The starting design is a 122-residue nanobody modelled against a helix-turn-helix domain-containing protein from Staphylococcus. Every structure and outcome here is a prediction, with nothing measured.

Target: METLNNILATNIRVAMAKENISITKLHLITGVARSSITDYRKGAVKQINLANLNKIANALNTKVSSLFLEGDSNGTNNHTTNQSGS

Starting nanobody: QVQLQESGGGLVQPGGSLRLSCSASGSIFSIIIMGWYRQALGKQRELVANIASDGRTSYIDSVKGRFTISRDNAKNMVYLQMNSLKPEDTAVYFCNALASSPENEDPAHQYWGQGTQVTVSS

Co-folded model of the target and the binder:
Amino acid sequence: METLNNILATNIRVAMAKENISITKLHLITGVARSSITDYRKGAVKQINLANLNKIANALNTKVSSLFLEGDSNGTNNHTTNQSGS
Amino acid sequence: QVQLQESGGGLVQPGGSLRLSCSASGSIFSIIIMGWYRQALGKQRELVANIASDGRTSYIDSVKGRFTISRDNAKNMVYLQMNSLKPEDTAVYFCNALASSPENEDPAHQYWGQGTQVTVSS
Repeated sequence: METLNNILATNIRVAMAKENISITKLHLITGVARSSITDYRKGAVKQINLANLNKIANALNTKVSSLFLEGDSNGTNNHTTNQSGS
Repeated sequence: QVQLQESGGGLVQPGGSLRLSCSASGSIFSIIIMGWYRQALGKQRELVANIASDGRTSYIDSVKGRFTISRDNAKNMVYLQMNSLKPEDTAVYFCNALASSPENEDPAHQYWGQGTQVTVSS
């Protein structure tokens, strides 16, 4: 079941993998606590803190709103490209 | 602080169309994302479509090509155009927004409408 927390979690995990950024590195770049980053990645956040998400999104070269668009890859943004493959 | 109100639900035959509307009102500082969820009888609520303030969208696979989410930023309205409706689309459809208010610009909160019933009957 997809919820906003689960969508956010999936998109953060995918973006971290694409950028090759570990939890420790994301913590060092953003100042966001490691435990909070872990909670974001698990979909376990209690609140959606916009200041912290802006820092995370910037470190991941994306926008906060992109982290809430449904899909496995938040980098797929459909604003200019078509997902149809071959 | 944010109130969402859906409209446009109803009874329709398979292959038919409906357009859902959702208005957002109240004390709004920013809207991060708006979208539509649905809950069929005996099932959990599921995402249908999301739209960002810049117009970017995403959809679940089962509705791609049939449903179109759109927004009117000037009116704080979001729409769901549902075409080629199937019995499995029968559900209560809920408008959802992640938004902040002028009093508390951070954190953002999720807001839900009361839901509008869509019934696709053979």

Numbering runs sequentially along each chain, without an antibody scheme. The nanobody's CDR1 rests on the target's Leu4, Leu50, Phe68 and Leu69. CDR2 lies along target residues Lys63 to Glu70, while CDR3 follows Gln47 to Ala51 and reaches Leu4. Each step makes a swap in the nanobody and is compared with the best design so far.

## Step 1: R56Y

Q: What happens when Arg56 in CDR2 becomes an aromatic tyrosine?

A: The calculation disfavors the swap. Despite lying near the target's positive Lys63, arginine hydrogen-bonds to Ser65 and Ser66 and packs against Ser66 and Leu69. Tyrosine only grazes Leu69. Its rigid ring may fit this polar edge poorly, since lost bonds alone need not be costly.

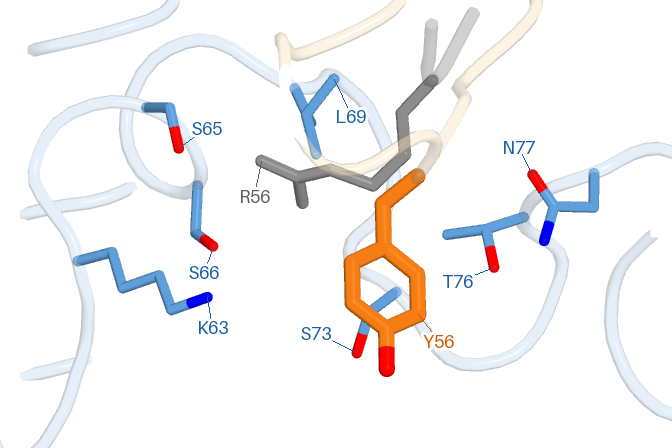
R56Y near target Lys63, Ser65, Ser66 and Leu69, with the old side chain gray, the new one orange and target residues blue. Throughout, dashed lines are the polar contacts of just the one model drawn; the text goes by what most predictions agree on, which may be fewer bonds.

## Step 2: L98Q

Q: How does polar glutamine fare in place of CDR3's Leu98?

A: It is disfavored. Leucine sits against the target's Ile48 and Phe68, whereas the variant cannot be placed reliably. An amide probably suits these oily neighbors badly.

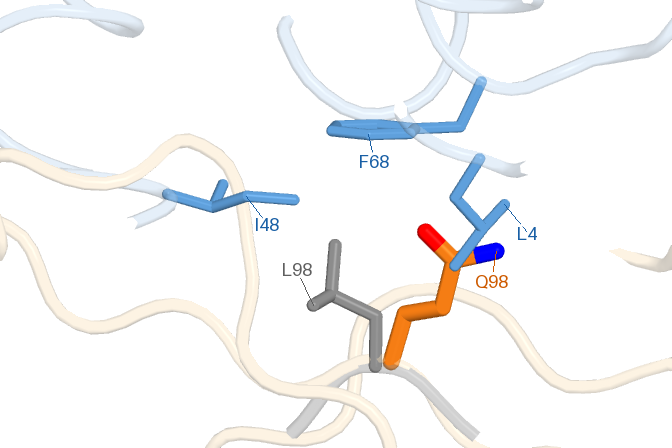
L98Q laid onto the earlier pose, beside target Leu4, Ile48 and Phe68.

## Step 3: Q110E

Q: What does a negative charge do at Gln110 in CDR3?

A: This swap is strongly favored and gives the best design so far. Glutamine packs against the target's Leu4. Glutamate keeps that contact, leans on Met1 and hydrogen-bonds to its backbone, though the nanobody's Leu47 leaves target Glu70. A carboxylate is a good hydrogen-bond acceptor and may also be drawn to the chain's positive amino terminus.

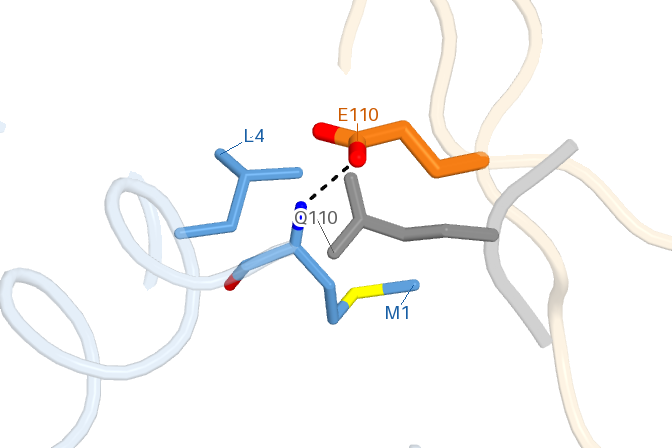
Q110E beside target Met1 and Leu4.

## Step 4: D106K

Q: What follows from reversing the charge of Asp106 in CDR3?

A: The calculation goes against it. Aspartate packs against the target's Asn49 and Leu50 and hydrogen-bonds to the backbone of Leu50 and Ala51. Lysine holds no lasting contact, although the nanobody's Ala52 gains one with target Leu69. A short acid plausibly suits the start of this helix better than a long base.

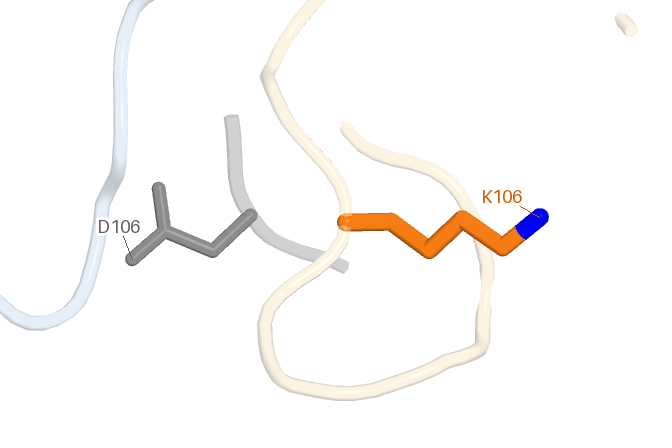
D106K with the old binder laid onto the new pose and no target residue close enough to draw.

## Step 5: I33Y

Q: How is tyrosine received at Ile33 in CDR1?

A: It is heavily disfavored. Isoleucine nestles against the target's Phe68 and Leu69, and with tyrosine no dependable pose emerges. The larger, hydroxyl-tipped ring probably crowds this hydrophobic patch.

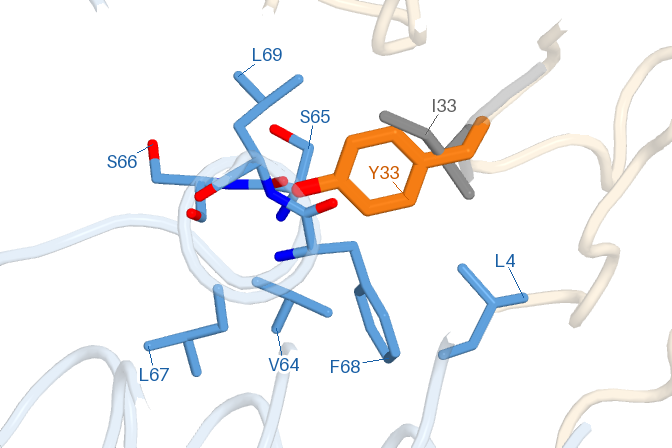
I33Y laid onto the earlier pose, near target Leu4 and Val64 to Leu69.

## Step 6: A108K

Q: What if CDR3's small Ala108 becomes lysine?

A: The calculation strongly disfavors this. Alanine packs against the target's Ile48 and Leu50, and its backbone hydrogen-bonds to that of Ile48. The variant's placement is uncertain. Backbone pairing needs a close approach, which a long, charged side chain may prevent.

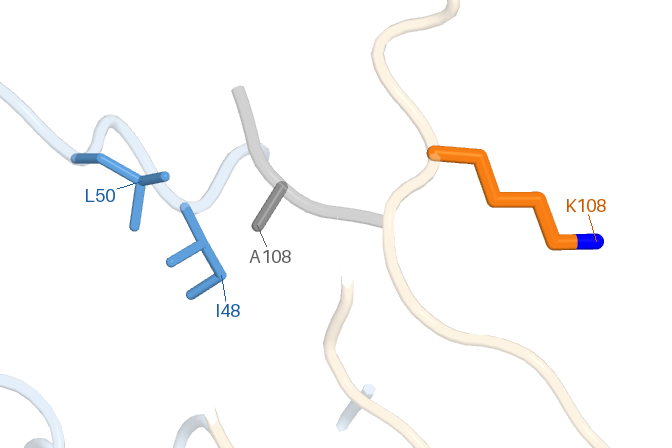
A108K laid onto the earlier pose, beside target Ile48 and Leu50.

## Step 7: E105D

Q: Does shortening Glu105 in CDR3 to aspartate matter?

A: Yes, the shorter acid is disfavored. Glutamate only brushes the target's Leu50 and aspartate makes no consistent contact, while the nanobody's Ile32 picks up target Ser65. These small shifts do not explain the result.

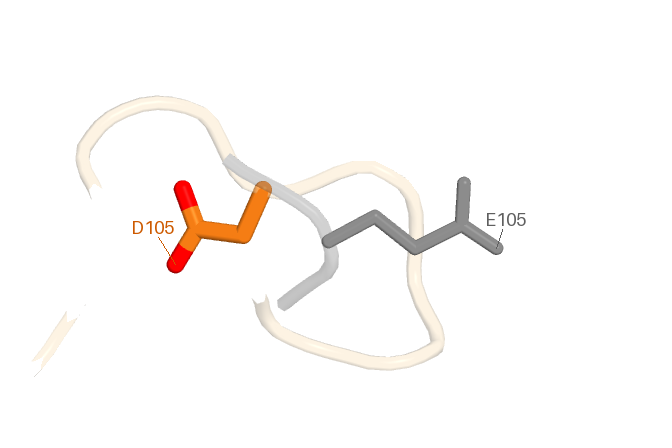
E105D, with no target residue close enough to draw.

## Step 8: S100R

Q: How does arginine compare with Ser100 in CDR3?

A: Arginine comes out disfavored. It packs against the target's Leu50, which serine scarcely reaches, so added contact does not guarantee improvement. Placing a charge beside a leucine may carry a cost.

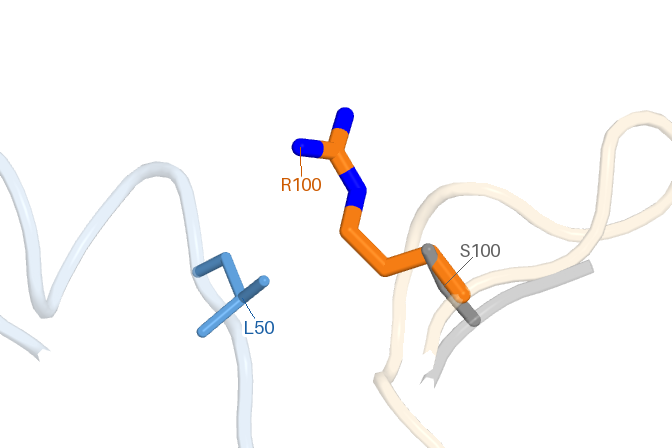
S100R beside target Leu50.

## Step 9: D54N

Q: What is the effect of neutralizing Asp54 in CDR2?

A: The swap is disfavored by a wide margin. Aspartate forms a salt bridge with the target's Lys63, while asparagine merely skims Ser65. Because the two side chains are so alike in shape, the charge is probably what matters.

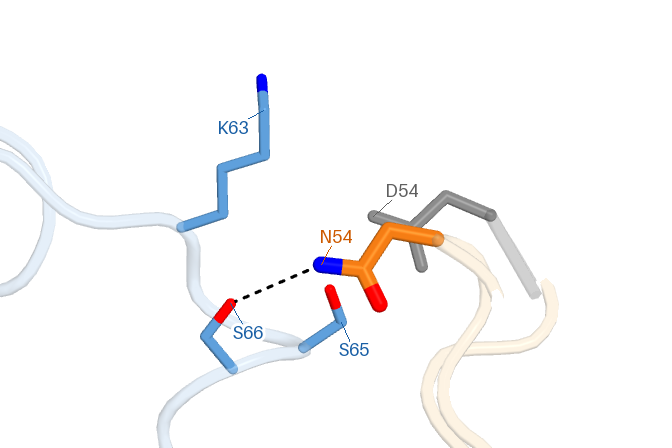
D54N near target Lys63, Ser65 and Ser66.

## Step 10: E105H

Q: What does histidine do at Glu105 in CDR3?

A: The calculation is essentially indifferent, and the best design so far keeps glutamate. Both residues just brush the target's Leu50. A negative charge seems unnecessary at this peripheral position.

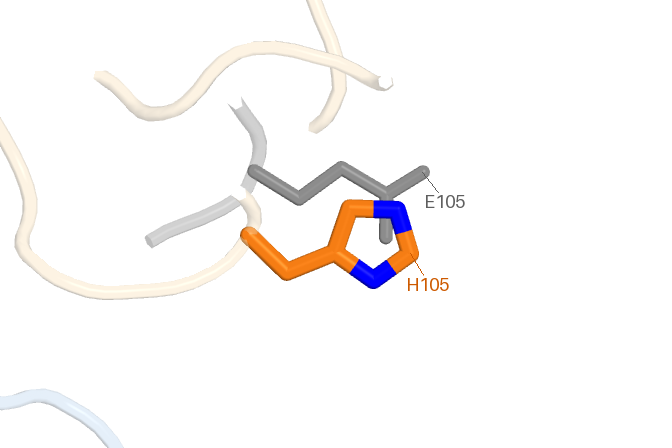
E105H, with no target residue near enough to show.

## Step 11: T57L

Q: How does leucine fare at Thr57 in CDR2?

A: It is disfavored. Either residue only grazes the target's Leu69 and Ser73. Elsewhere, the nanobody's Ile32 gains contact with target Ser65, and its Ser58 loses a hydrogen bond to the Glu70 backbone. The effect may be indirect, as β-branched threonine suits a strand better than leucine does.

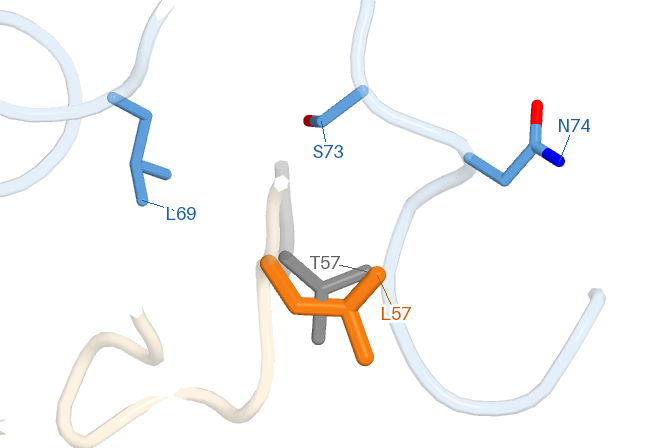
T57L near target Leu69, Ser73 and Asn74.

## Step 12: S58G

Q: What comes of removing the side chain of Ser58 in CDR2?

A: The calculation favors glycine, making this the best design so far. Serine packs against the target's Leu69 and Glu70 and hydrogen-bonds to the Glu70 backbone; glycine hardly meets either. However, the nanobody's Ile32, Leu47 and Asn50 gain packing with target Ser65, Glu70 and Leu69 respectively, while its Glu110 stops packing on Met1. The freed space may let the surfaces settle together.

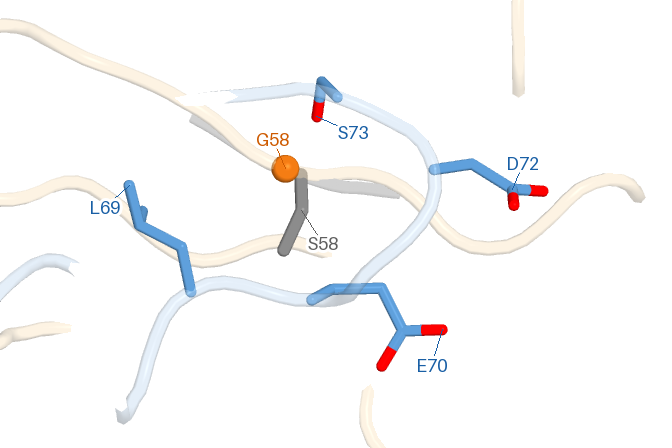
S58G near target Leu69, Glu70, Asp72 and Ser73.

## Step 13: E110Q

Q: With Gly58 in place, what if Glu110 in CDR3 returns to glutamine?

A: The reversal is disfavored. Packing against the target's Leu4 survives, but the hydrogen bond to the Met1 backbone disappears. This agrees with step 3 and suggests that the carboxylate itself helps.

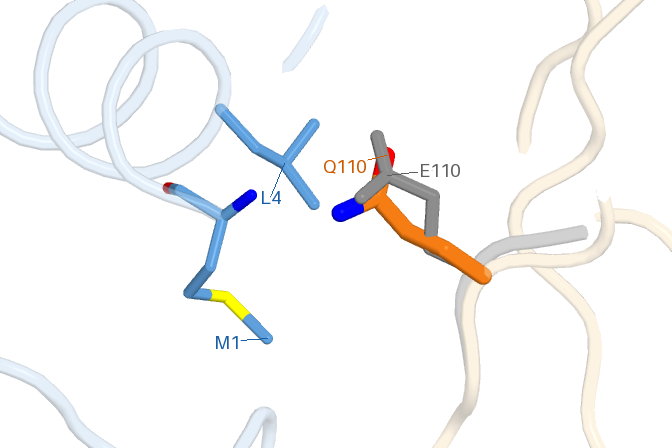
E110Q beside target Met1 and Leu4.

## Step 14: R56N

Q: How does a small amide compare with Arg56 in CDR2?

A: The calculation has no clear preference, so arginine stays. Arginine hydrogen-bonds to the target's Ser65 and Ser66 and packs against Ser66, Leu69 and Asn77; asparagine only skims Leu69. Those contacts thus look dispensable here. Tyrosine's trouble in step 1 may have been its bulk, though that design also lacked Glu110 and Gly58.

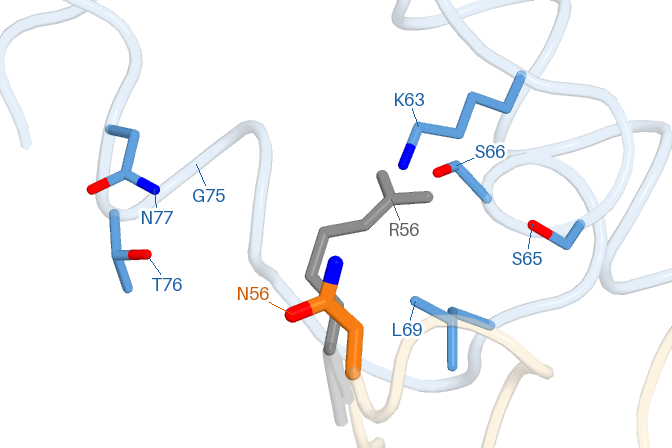
R56N near target Lys63, Ser65, Ser66, Leu69 and Asn77.

## Step 15: A52F

Q: What happens when Ala52 in CDR2 grows into phenylalanine?

A: The swap is sharply disfavored. Alanine lightly touches the target's Ser65 and Leu69, and the variant finds no trustworthy pose. The gap is probably too narrow for a ring.

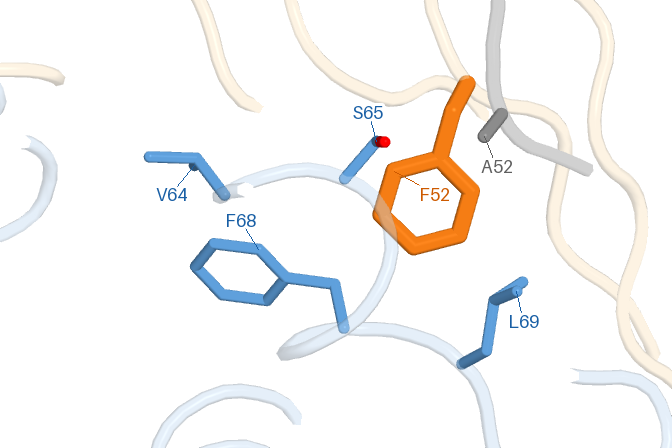
A52F laid onto the earlier pose, near target Val64, Ser65, Phe68 and Leu69.

## Step 16: P107I

Q: What does isoleucine do in place of CDR3's Pro107?

A: It is favored and is carried forward. Proline packs against the target's Gln47, and isoleucine reaches Asn49 as well. Next door, the nanobody's Asp106 gains a backbone-to-backbone hydrogen bond with target Leu50 and packs against Ala51. Releasing proline's constraint may help the loop line up with the target.

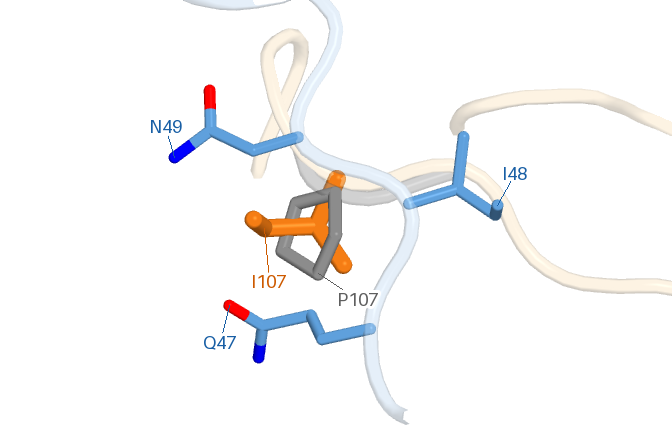
P107I beside target Gln47, Ile48 and Asn49.

## The resulting design

The overall best combines Q110E, S58G and P107I. The calculation strongly favors it over the start and predicts its interface with confidence.

Final nanobody: QVQLQESGGGLVQPGGSLRLSCSASGSIFSIIIMGWYRQALGKQRELVANIASDGRTGYIDSVKGRFTISRDNAKNMVYLQMNSLKPEDTAVYFCNALASSPENEDIAHEYWGQGTQVTVSS

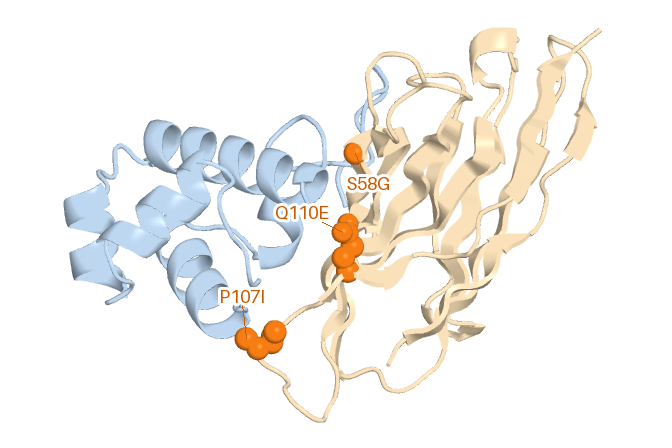
The final complex, with the target pale blue, the nanobody pale orange and side chains that differ from the start as orange spheres.

The predictions favor a binder that covers the target's Leu4, Ile48, Leu50, Phe68 and Leu69 with aliphatic side chains, such as Ile32, Ile33 and Leu98. Around that core they favor acids: Asp54 facing target Lys63, Glu110 at target Met1, and Asp106 by target Leu50 and Ala51. CDR3 does best lying backbone to backbone with the target's 48–50 stretch, with isoleucine at binder position 107 and alanine at 108. In CDR2, small residues are preferred at 52 and 58, along with threonine at 57.

They disfavor aromatic rings at binder positions 33, 52 and 56, a polar amide at 98, positive charges at 100, 106 and 108, and neutralizing 54 or 110. Positions 56 and 105 allow some variation, accepting asparagine and histidine respectively, though aspartate at 105 is one to avoid.